Student: A tryptophan sits on a helix in the site this nanobody faces on its target, bacteriocin-protection protein.

The target sequence is: MKKRKTLDLQTREQWRAWLGQYHDAETEIWLVFHKRHTGRTSIGYNDAVEEALCFGWIDSIIRRLDDDRYARKFTPRKPDSKWSTANRRRYAVLKARGQLAPPGLKRAPTARSGDAPRPSASAVPRYIERALRSSPSAWKYFEQLAPSYRRMYIAWIDSAKRPETKERRLREALGLLAAGRKLGLK

The starting nanobody is: QVQLQESGGGLVQPGGSLRLSCAASGDFSSVYGVGWYRQAPGHQRELVAVKFTGYPPHYTESVKGRFTISRDNARKMVYLQMNSLKPEDTAVYYCNAFLIRRVRGDFEQYNYWGQGTQVTVSS

Structure prediction before any mutation:
Amino acid sequence: MKKRKTLDLQTREQWRAWLGQYHDAETEIWLVFHKRHTGRTSIGYNDAVEEALCFGWIDSIIRRLDDDRYARKFTPRKPDSKWSTANRRRYAVLKARGQLAPPGLKRAPTARSGDAPRPSASAVPRYIERALRSSPSAWKYFEQLAPSYRRMYIAWIDSAKRPETKERRLREALGLLAAGRKLGLK
Amino acid sequence: QVQLQESGGGLVQPGGSLRLSCAASGDFSSVYGVGWYRQAPGHQRELVAVKFTGYPPHYTESVKGRFTISRDNARKMVYLQMNSLKPEDTAVYYCNAFLIRRVRGDFEQYNYWGQGTQVTVSS
């Protein structure tokens, strides 16, 4: 099995240096992030995404490494890949500031053919919606969350294969939502 | 390999100016990014300024408009012009050269640091 290439960087400038040297020679890299409880310095996630966009790269998968660390995979953006609303906004700001490198300019968001962003996920699965509506306080907070945070809760619950795991995650989600909390990294 | 030596630090009044110099030796032409970091007693080393080949310089917010980084490849020098100095700028300033190389199918990060030069802005 091929070893996962990783970088443990402290600044966005170090990440930009790697991108400048290797964006056209490599097909993936994993950035290491230190979890908040460690007090260790890591590149900020938003900064990492912004620099990646400057070179036509994008984040995708997150993987837990251990109790103290996780990693995010970055890859070149495919020409036909869809753009999230968040990344369209980031790209527009970076372009306006003149921060995009030539490879980032070549991989601009496509024109809005077909136009308005489609809702990113399917509707809330019925079993999740029923559980949320059974707790008025949890439902109220869930409705107030930005769509990305709602999707994180749904994905975390619904991705479990075993019904027992789905139920356990759903109970935890109800508790967090009733307390007005966002889902932490899982 | 790159070796770095800073100079130009010293004691200065608030509002004064200093120019830090960083002389490089060795394989400086392969260095992709250069920078200045600073460390005050009891604090972590923090970024001050960086200059990557082909990109505008970037500065930490507290020094924008006051400090200017530059790089002279012919002389193998990195500079930090510091104007309108404040007591909070008091620190040891380190020159940094940064590159990443592919080694045996993996990546190794190389950070070269100078010994540091003290900048003291009297309060």
């Amino acid at each position: 099995m091929k070893k996962r290439k990783t970088l443990d960087l402290q600044t966005r400038e170090q990440w930009r240096a790697w991108l400048g040297q290797y964006h056209d020679a490599e097909t993936e890299i994993w950035l290491v992030f230190h979890k908040r409880h460690t007090g260790r310095t890591s590149i900020g996630y938003n900064d990492a995404v912004e620099e990646a966009l400057c070179f036509g790269w994008i984040d995708s998968i997150i993987r837990r490494l251990d109790d103290d660390r996780y990693a995010r995979k970055f890859t070149p953006r495919k020409p036909d890949s869809k753009w999230s609303t968040a990344n369209r906004r980031r790209y527009a700001v970076l372009k306006a500031r003149g921060q995009l490198a030539p490879p980032g300019l070549k991989r601009a968001p496509t024109a809005r053919s077909g136009d308005a962003p489609r809702p990113s996920a399917s509707a809330v699965p019925r079993y999740i919606e029923r559980a949320l509506r059974s707790s008025p306080s949890a439902w109220k907070y869930f409705e107030q969350l930005a769509p990305s945070y709602r999707r994180m809760y749904i994905a975390w619950i619904d991705s479990a294969k075993r019904p027992e795991t789905k139920e356990r995650r759903l109970r935890e989600a109800l508790g967090l939502l009733a307390a007005g909390r966002k889902l932490g990294l899982k | 390999q790159v070796q770095l030596q800073e100079s130009g630090g010293g004691l200065v009044q608030p509002g004064g100016s200093l120019r830090l110099s960083c002389a490089a030796s060795g394989d400086f032409s392969s260095v992709y990014g250069v920078g200045w970091y600073r460390q005050a007693p009891g604090h972590q080393r923090e970024l001050v300024a960086v200059k990557f080949t082909g990109y505008p310089p970037h500065y930490t917010e507290s020094v924008k408009g006051r400090f200017t980084i530059s790089r002279d490849n012919a002389r193998k020098m990195v500079y930090l012009q510091m104007n309108s100095l404040k007591p909070e700028d008091t620190a040891v300033y380190y020159c940094n050269a940064f590159l990443i190389r592919r080694v045996r199918g993996d990546f190794e990060q190389y950070n070269y640091w100078g010994q540091g030069t003290q900048v003291t802005v009297s309060s």

How does the binder meet that tryptophan?

Tutor: Target W18 is touched by I100 and F107 of the binder's CDR3 loop, while CDR1 and CDR2 lie along the same helix, between target E13 and Q21. Numbering is sequential along each chain, with no antibody scheme. All structures and outcomes here are computed predictions, and none is a laboratory measurement.

Student: What happens with L99W and F107L together in CDR3?

Tutor: That candidate underperforms the starting design in silico. Binder L99 only grazes target Q21, but F107 nestles among target K5, L7, W18, Y22, E26 and I29. The variant cannot be placed reliably, so its contacts are unknown. Leucine may fill that largely hydrophobic pocket poorly, though the bulky tryptophan could also be responsible.

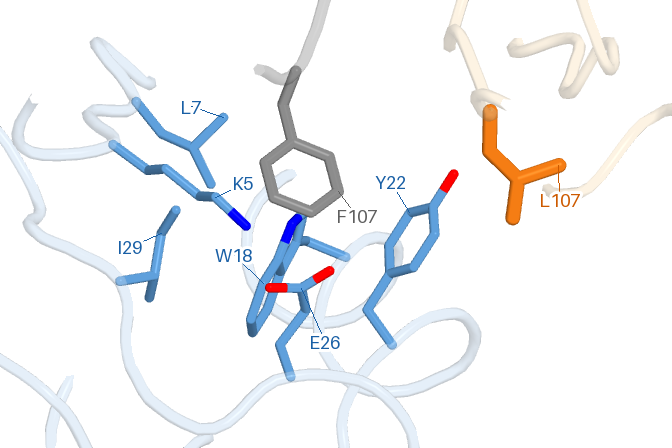
Binder swap F107L is overlaid on the earlier pose, with the old side chain gray, the new one orange, and target K5, L7, W18, Y22, E26 and I29 blue. In every panel, a dashed line is a polar contact in that particular model; a bond that most other predictions lack is treated as absent in the text.

Student: And R102Y, in the same loop?

Tutor: It also underperforms, so the starting design stays. Binder R102 forms a salt bridge with target E26 and a backbone hydrogen bond to Y22, despite lying near the positive K5. With tyrosine, no dependable pose emerges. A rigid ring may be awkward here, but there are no new contacts to confirm that.

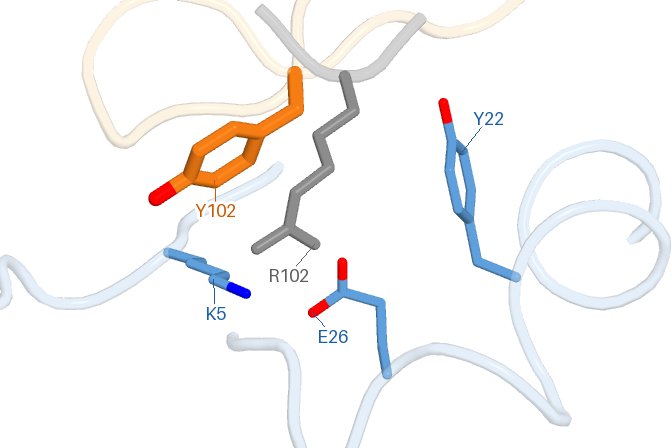
Binder swap R102Y is shown with target K5, Y22 and E26.

Student: What about H58R in CDR2?

Tutor: This candidate outperforms the start in silico and becomes the best design so far. Histidine only brushes target E13, whereas arginine lies against target R16 and forms a salt bridge with E51. That pairing probably outweighs the nearby positive charges of target R12 and R16. Meanwhile, binder V50 loses its packing against target E13, as does binder Y55 against R16.

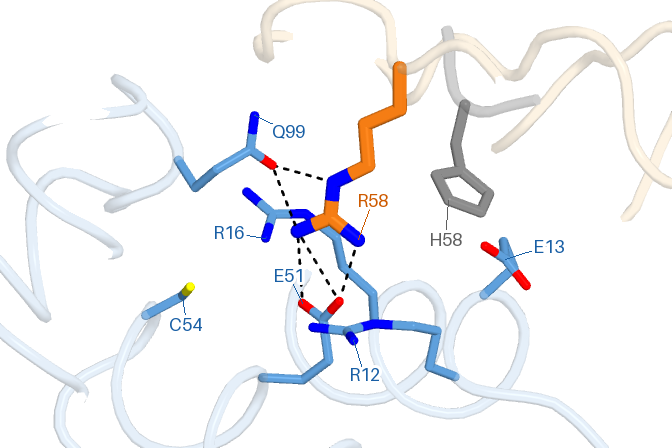
Binder swap H58R appears among target R12, E13, R16 and E51.

Student: With R58 in place, how do F52R in CDR2 and R101D in CDR3 fare?

Tutor: They underperform by a wide margin and are dropped. Binder F52 rests on target E13, R16 and A17, while binder R101 hardly reaches target Y22. The variant has no trustworthy pose. Trading a packed ring for another positive charge beside target R16 is a plausible cause, but the aspartate's effect cannot be separated out.

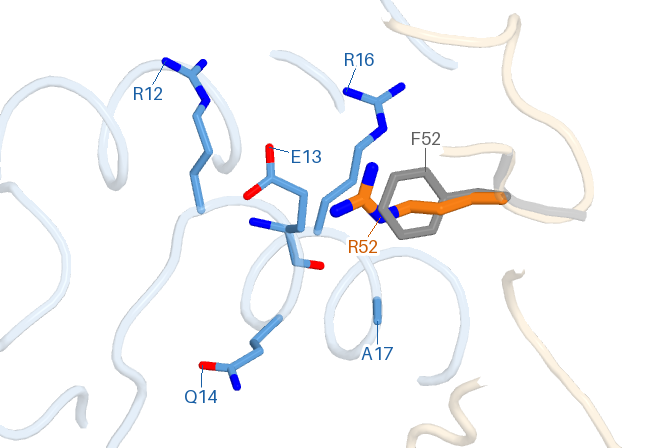
Binder swap F52R is overlaid on the earlier pose beside target R12, E13, R16 and A17.

Student: What do G33T in CDR1 and F107Y in CDR3 do?

Tutor: Together they far outperform the best design so far in silico, and both carry forward. Binder T33 lightly touches target A17, where glycine has no steady contact. Binder Y107 keeps the ring's packing, except against target K5, and adds a hydrogen bond to E26. Elsewhere, binder V50 regains target E13 and binder I100 stops packing against target Y22. This pair alone cannot tell us which swap matters.

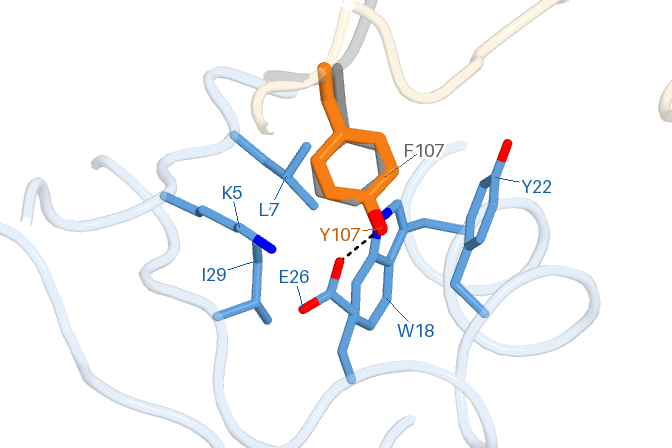
Binder swap F107Y is drawn with target K5, L7, W18, Y22, E26 and I29.

Student: What if Y107F restores the phenylalanine while T33 stays?

Tutor: The prediction is about level, and Y107 is retained. Phenylalanine gives up the hydrogen bond to target E26 and recovers the contact with K5. Since either ring serves, the earlier gain seems to come mainly from G33T. Threonine's faint contact hardly explains so much; it might steady CDR1, being less flexible than glycine.

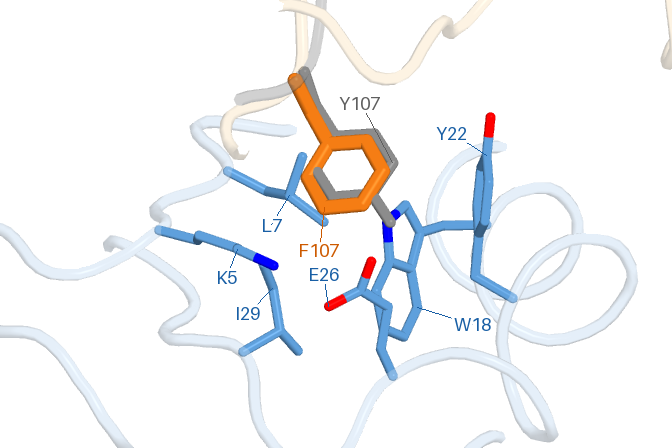
Binder swap Y107F is shown amid target K5, L7, W18, Y22, E26 and I29.

Student: How does Y32R in CDR1 compare?

Tutor: It outperforms the best design so far in silico and is kept. Tyrosine spans target A17, G20 and Q21, while arginine leans only on Q21. However, binder T33 now settles against target A17, and binder Y55 hydrogen-bonds to the backbone of target G20, although binder I100 loses its backbone hydrogen bond to target Y22. Removing the ring may let its neighbours fit the helix more closely.

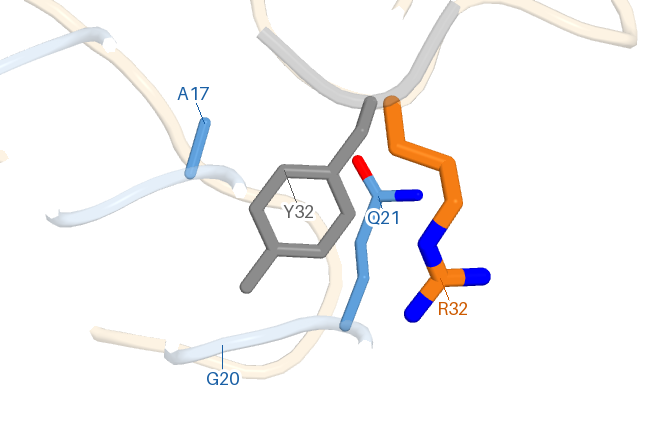
Binder swap Y32R appears beside target A17, G20 and Q21.

Student: And R101I in CDR3?

Tutor: It makes no clear difference, so R101 stays. Both side chains merely skim target Y22, suggesting that this position contributes little directly. Binder I100 recovers its backbone hydrogen bond to Y22 without evident benefit.

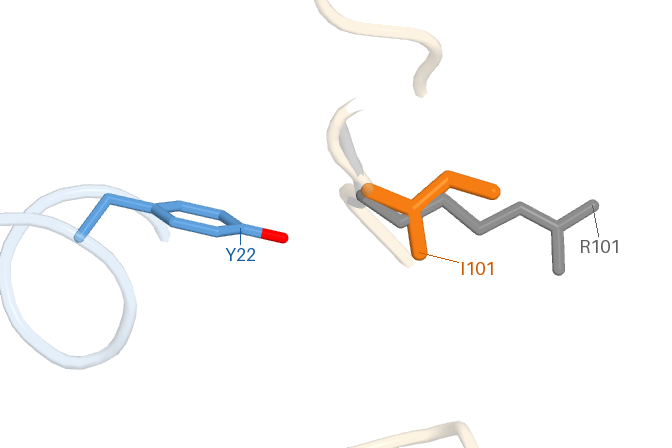
Binder swap R101I is drawn next to target Y22.

Student: What about R102M next door?

Tutor: That candidate roughly ties and is not adopted. Methionine lies against target K5, removing the like-charge pairing but giving up the E26 salt bridge and the backbone hydrogen bond to Y22. Binder I100 again regains its own bond to Y22. The salt bridge thus looks dispensable, and tyrosine's earlier trouble may reflect shape, though it arose in a different background.

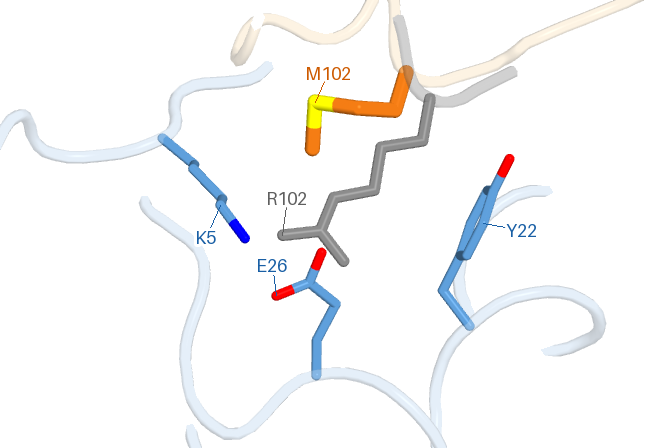
Binder swap R102M is shown near target K5, Y22 and E26.

Student: How does T33V in CDR1 do alongside N111S in CDR3?

Tutor: In silico, the pair underperforms and is set aside. Valine sits against target A17 as threonine does, and serine, like asparagine, scarcely meets target Q14. Binder F52, however, loses its packing against A17. Threonine's hydroxyl might help position the loops, but either swap could be the cause.

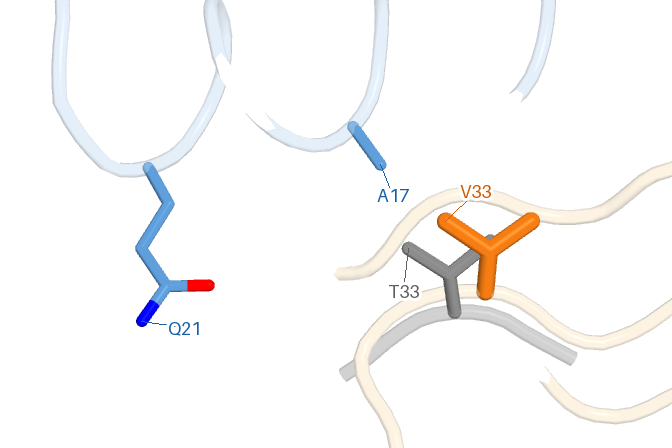
Binder swap T33V appears with target A17 and Q21.

Student: What comes of R101M with Y107L?

Tutor: This candidate underperforms the best design so far as well. Binder M101 stays at the fringe of target Y22. Binder L107 retains only target L7, losing W18, Y22, E26 and I29. Binder I100 picks up target L7 and a backbone hydrogen bond to Y22, while binder R102 loses its own. The missing ring is the likelier cause, since leucine covers much less of the pocket, though it is never tested alone.

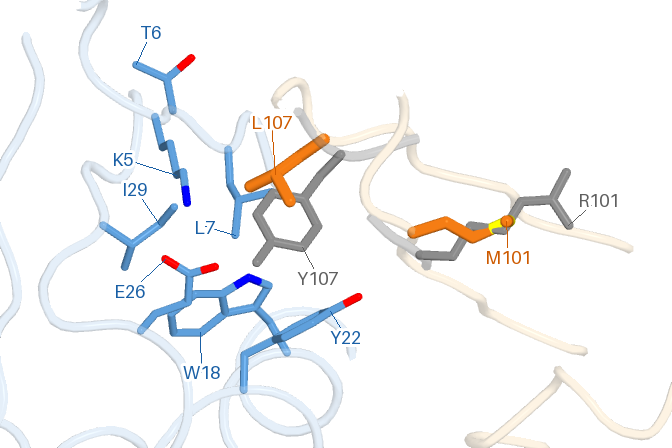
Binder swaps Y107L and R101M are drawn with target L7, W18, Y22, E26 and I29.

Student: And N111Y by itself?

Tutor: It underperforms in silico, so N111 remains. Tyrosine both presses against target Q14 and hydrogen-bonds to it, where asparagine makes only glancing contact. These contacts do not explain the result, and they show that added interactions need not improve a design.

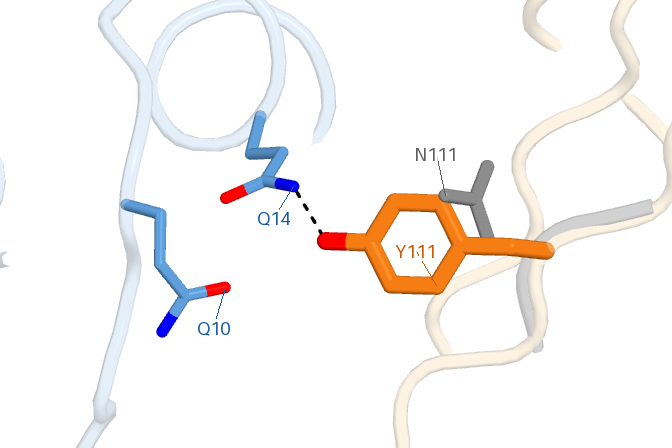
Binder swap N111Y is shown near target Q10 and Q14, with the old binder overlaid on the new pose.

Student: What does D106N in CDR3 change?

Tutor: The outcome is essentially unchanged, and D106 stays. In the best design so far, aspartate only brushes target K3 and T6. Asparagine, whose amide can donate a hydrogen bond, makes one to the backbone of T6. That may simply replace a bond to water.

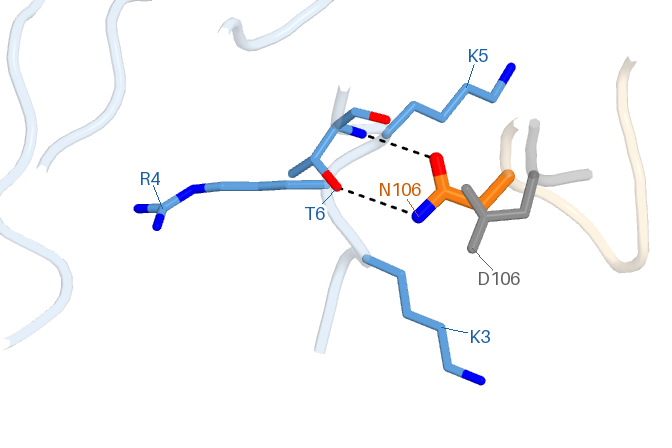
Binder swap D106N appears alongside target K3, R4, K5 and T6.

Student: How about R101W with Y107R?

Tutor: The combination underperforms heavily in silico and is discarded. No reliable pose remains to compare with binder Y107's snug fit or R101's slight touch on target Y22. A charged side chain probably suits the pocket around target L7, W18 and I29 poorly, even with E26 nearby. The new tryptophan may contribute too.

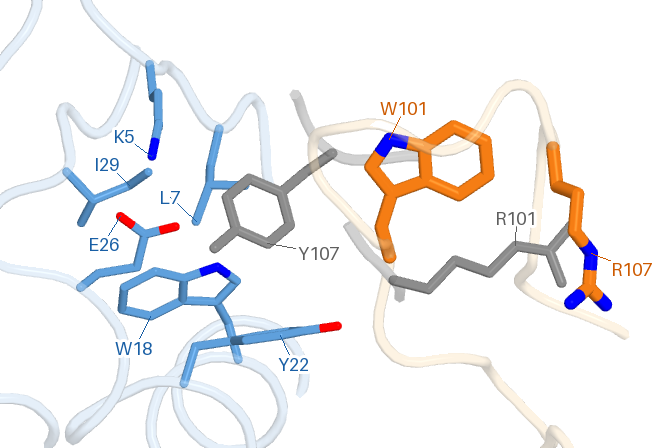
Binder swaps Y107R and R101W are overlaid on the earlier pose with target L7, W18, Y22, E26 and I29.

Student: And F98Y in CDR3?

Tutor: It performs on a par with the best design so far, which keeps F98. Either ring lies against target Q14 and A17, so the hydroxyl appears tolerated without adding anything.

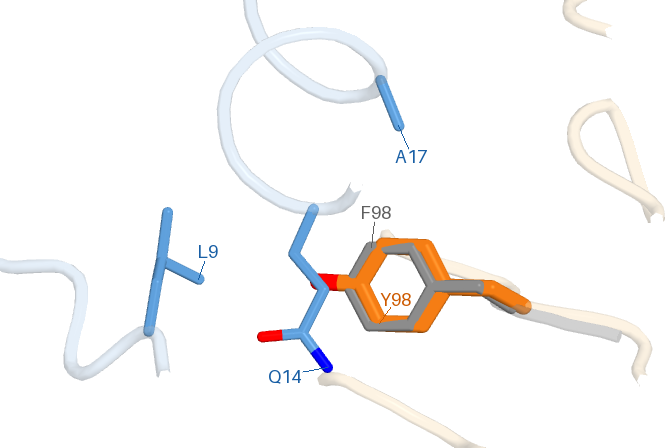
Binder swap F98Y is drawn beside target L9, Q14 and A17.

Student: Which design comes out best overall?

Tutor: The one carrying Y32R, G33T, H58R and F107Y. It far outperforms the start in silico, and its interface is predicted with confidence.

Its sequence is: QVQLQESGGGLVQPGGSLRLSCAASGDFSSVRTVGWYRQAPGHQRELVAVKFTGYPPRYTESVKGRFTISRDNARKMVYLQMNSLKPEDTAVYYCNAFLIRRVRGDYEQYNYWGQGTQVTVSS

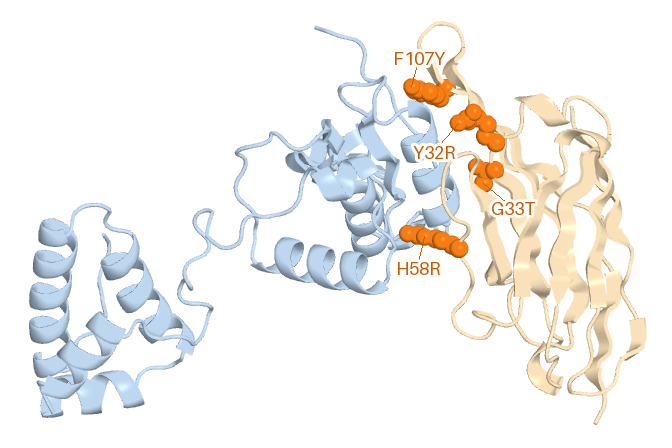
The whole final complex shows the target in pale blue and the binder in pale orange, with side chains that differ from the start as orange spheres.

Student: So what does this target want from a binder?

Tutor: The predictions favor phenylalanine or tyrosine at binder position 107, filling the pocket of target L7, W18, Y22, E26 and I29, with binder I100 also against W18. Along the helix, they favor threonine at binder position 33 against target A17, arginine at 32 against target Q21, and arginine at 58 reaching target E51. Binder rings at 52, 55 and 98 complete the modelled surface, although 55 is never varied and 52 changes only in a pair.

There is some latitude in the binder's CDR3, where isoleucine at 101, methionine at 102, asparagine at 106 and tyrosine at 98 are each tolerated. The predictions disfavor tyrosine at 102 or 111. With less certainty, because those swaps come in pairs, they also argue against leucine or arginine at 107, arginine at 52, and valine at 33 combined with serine at 111.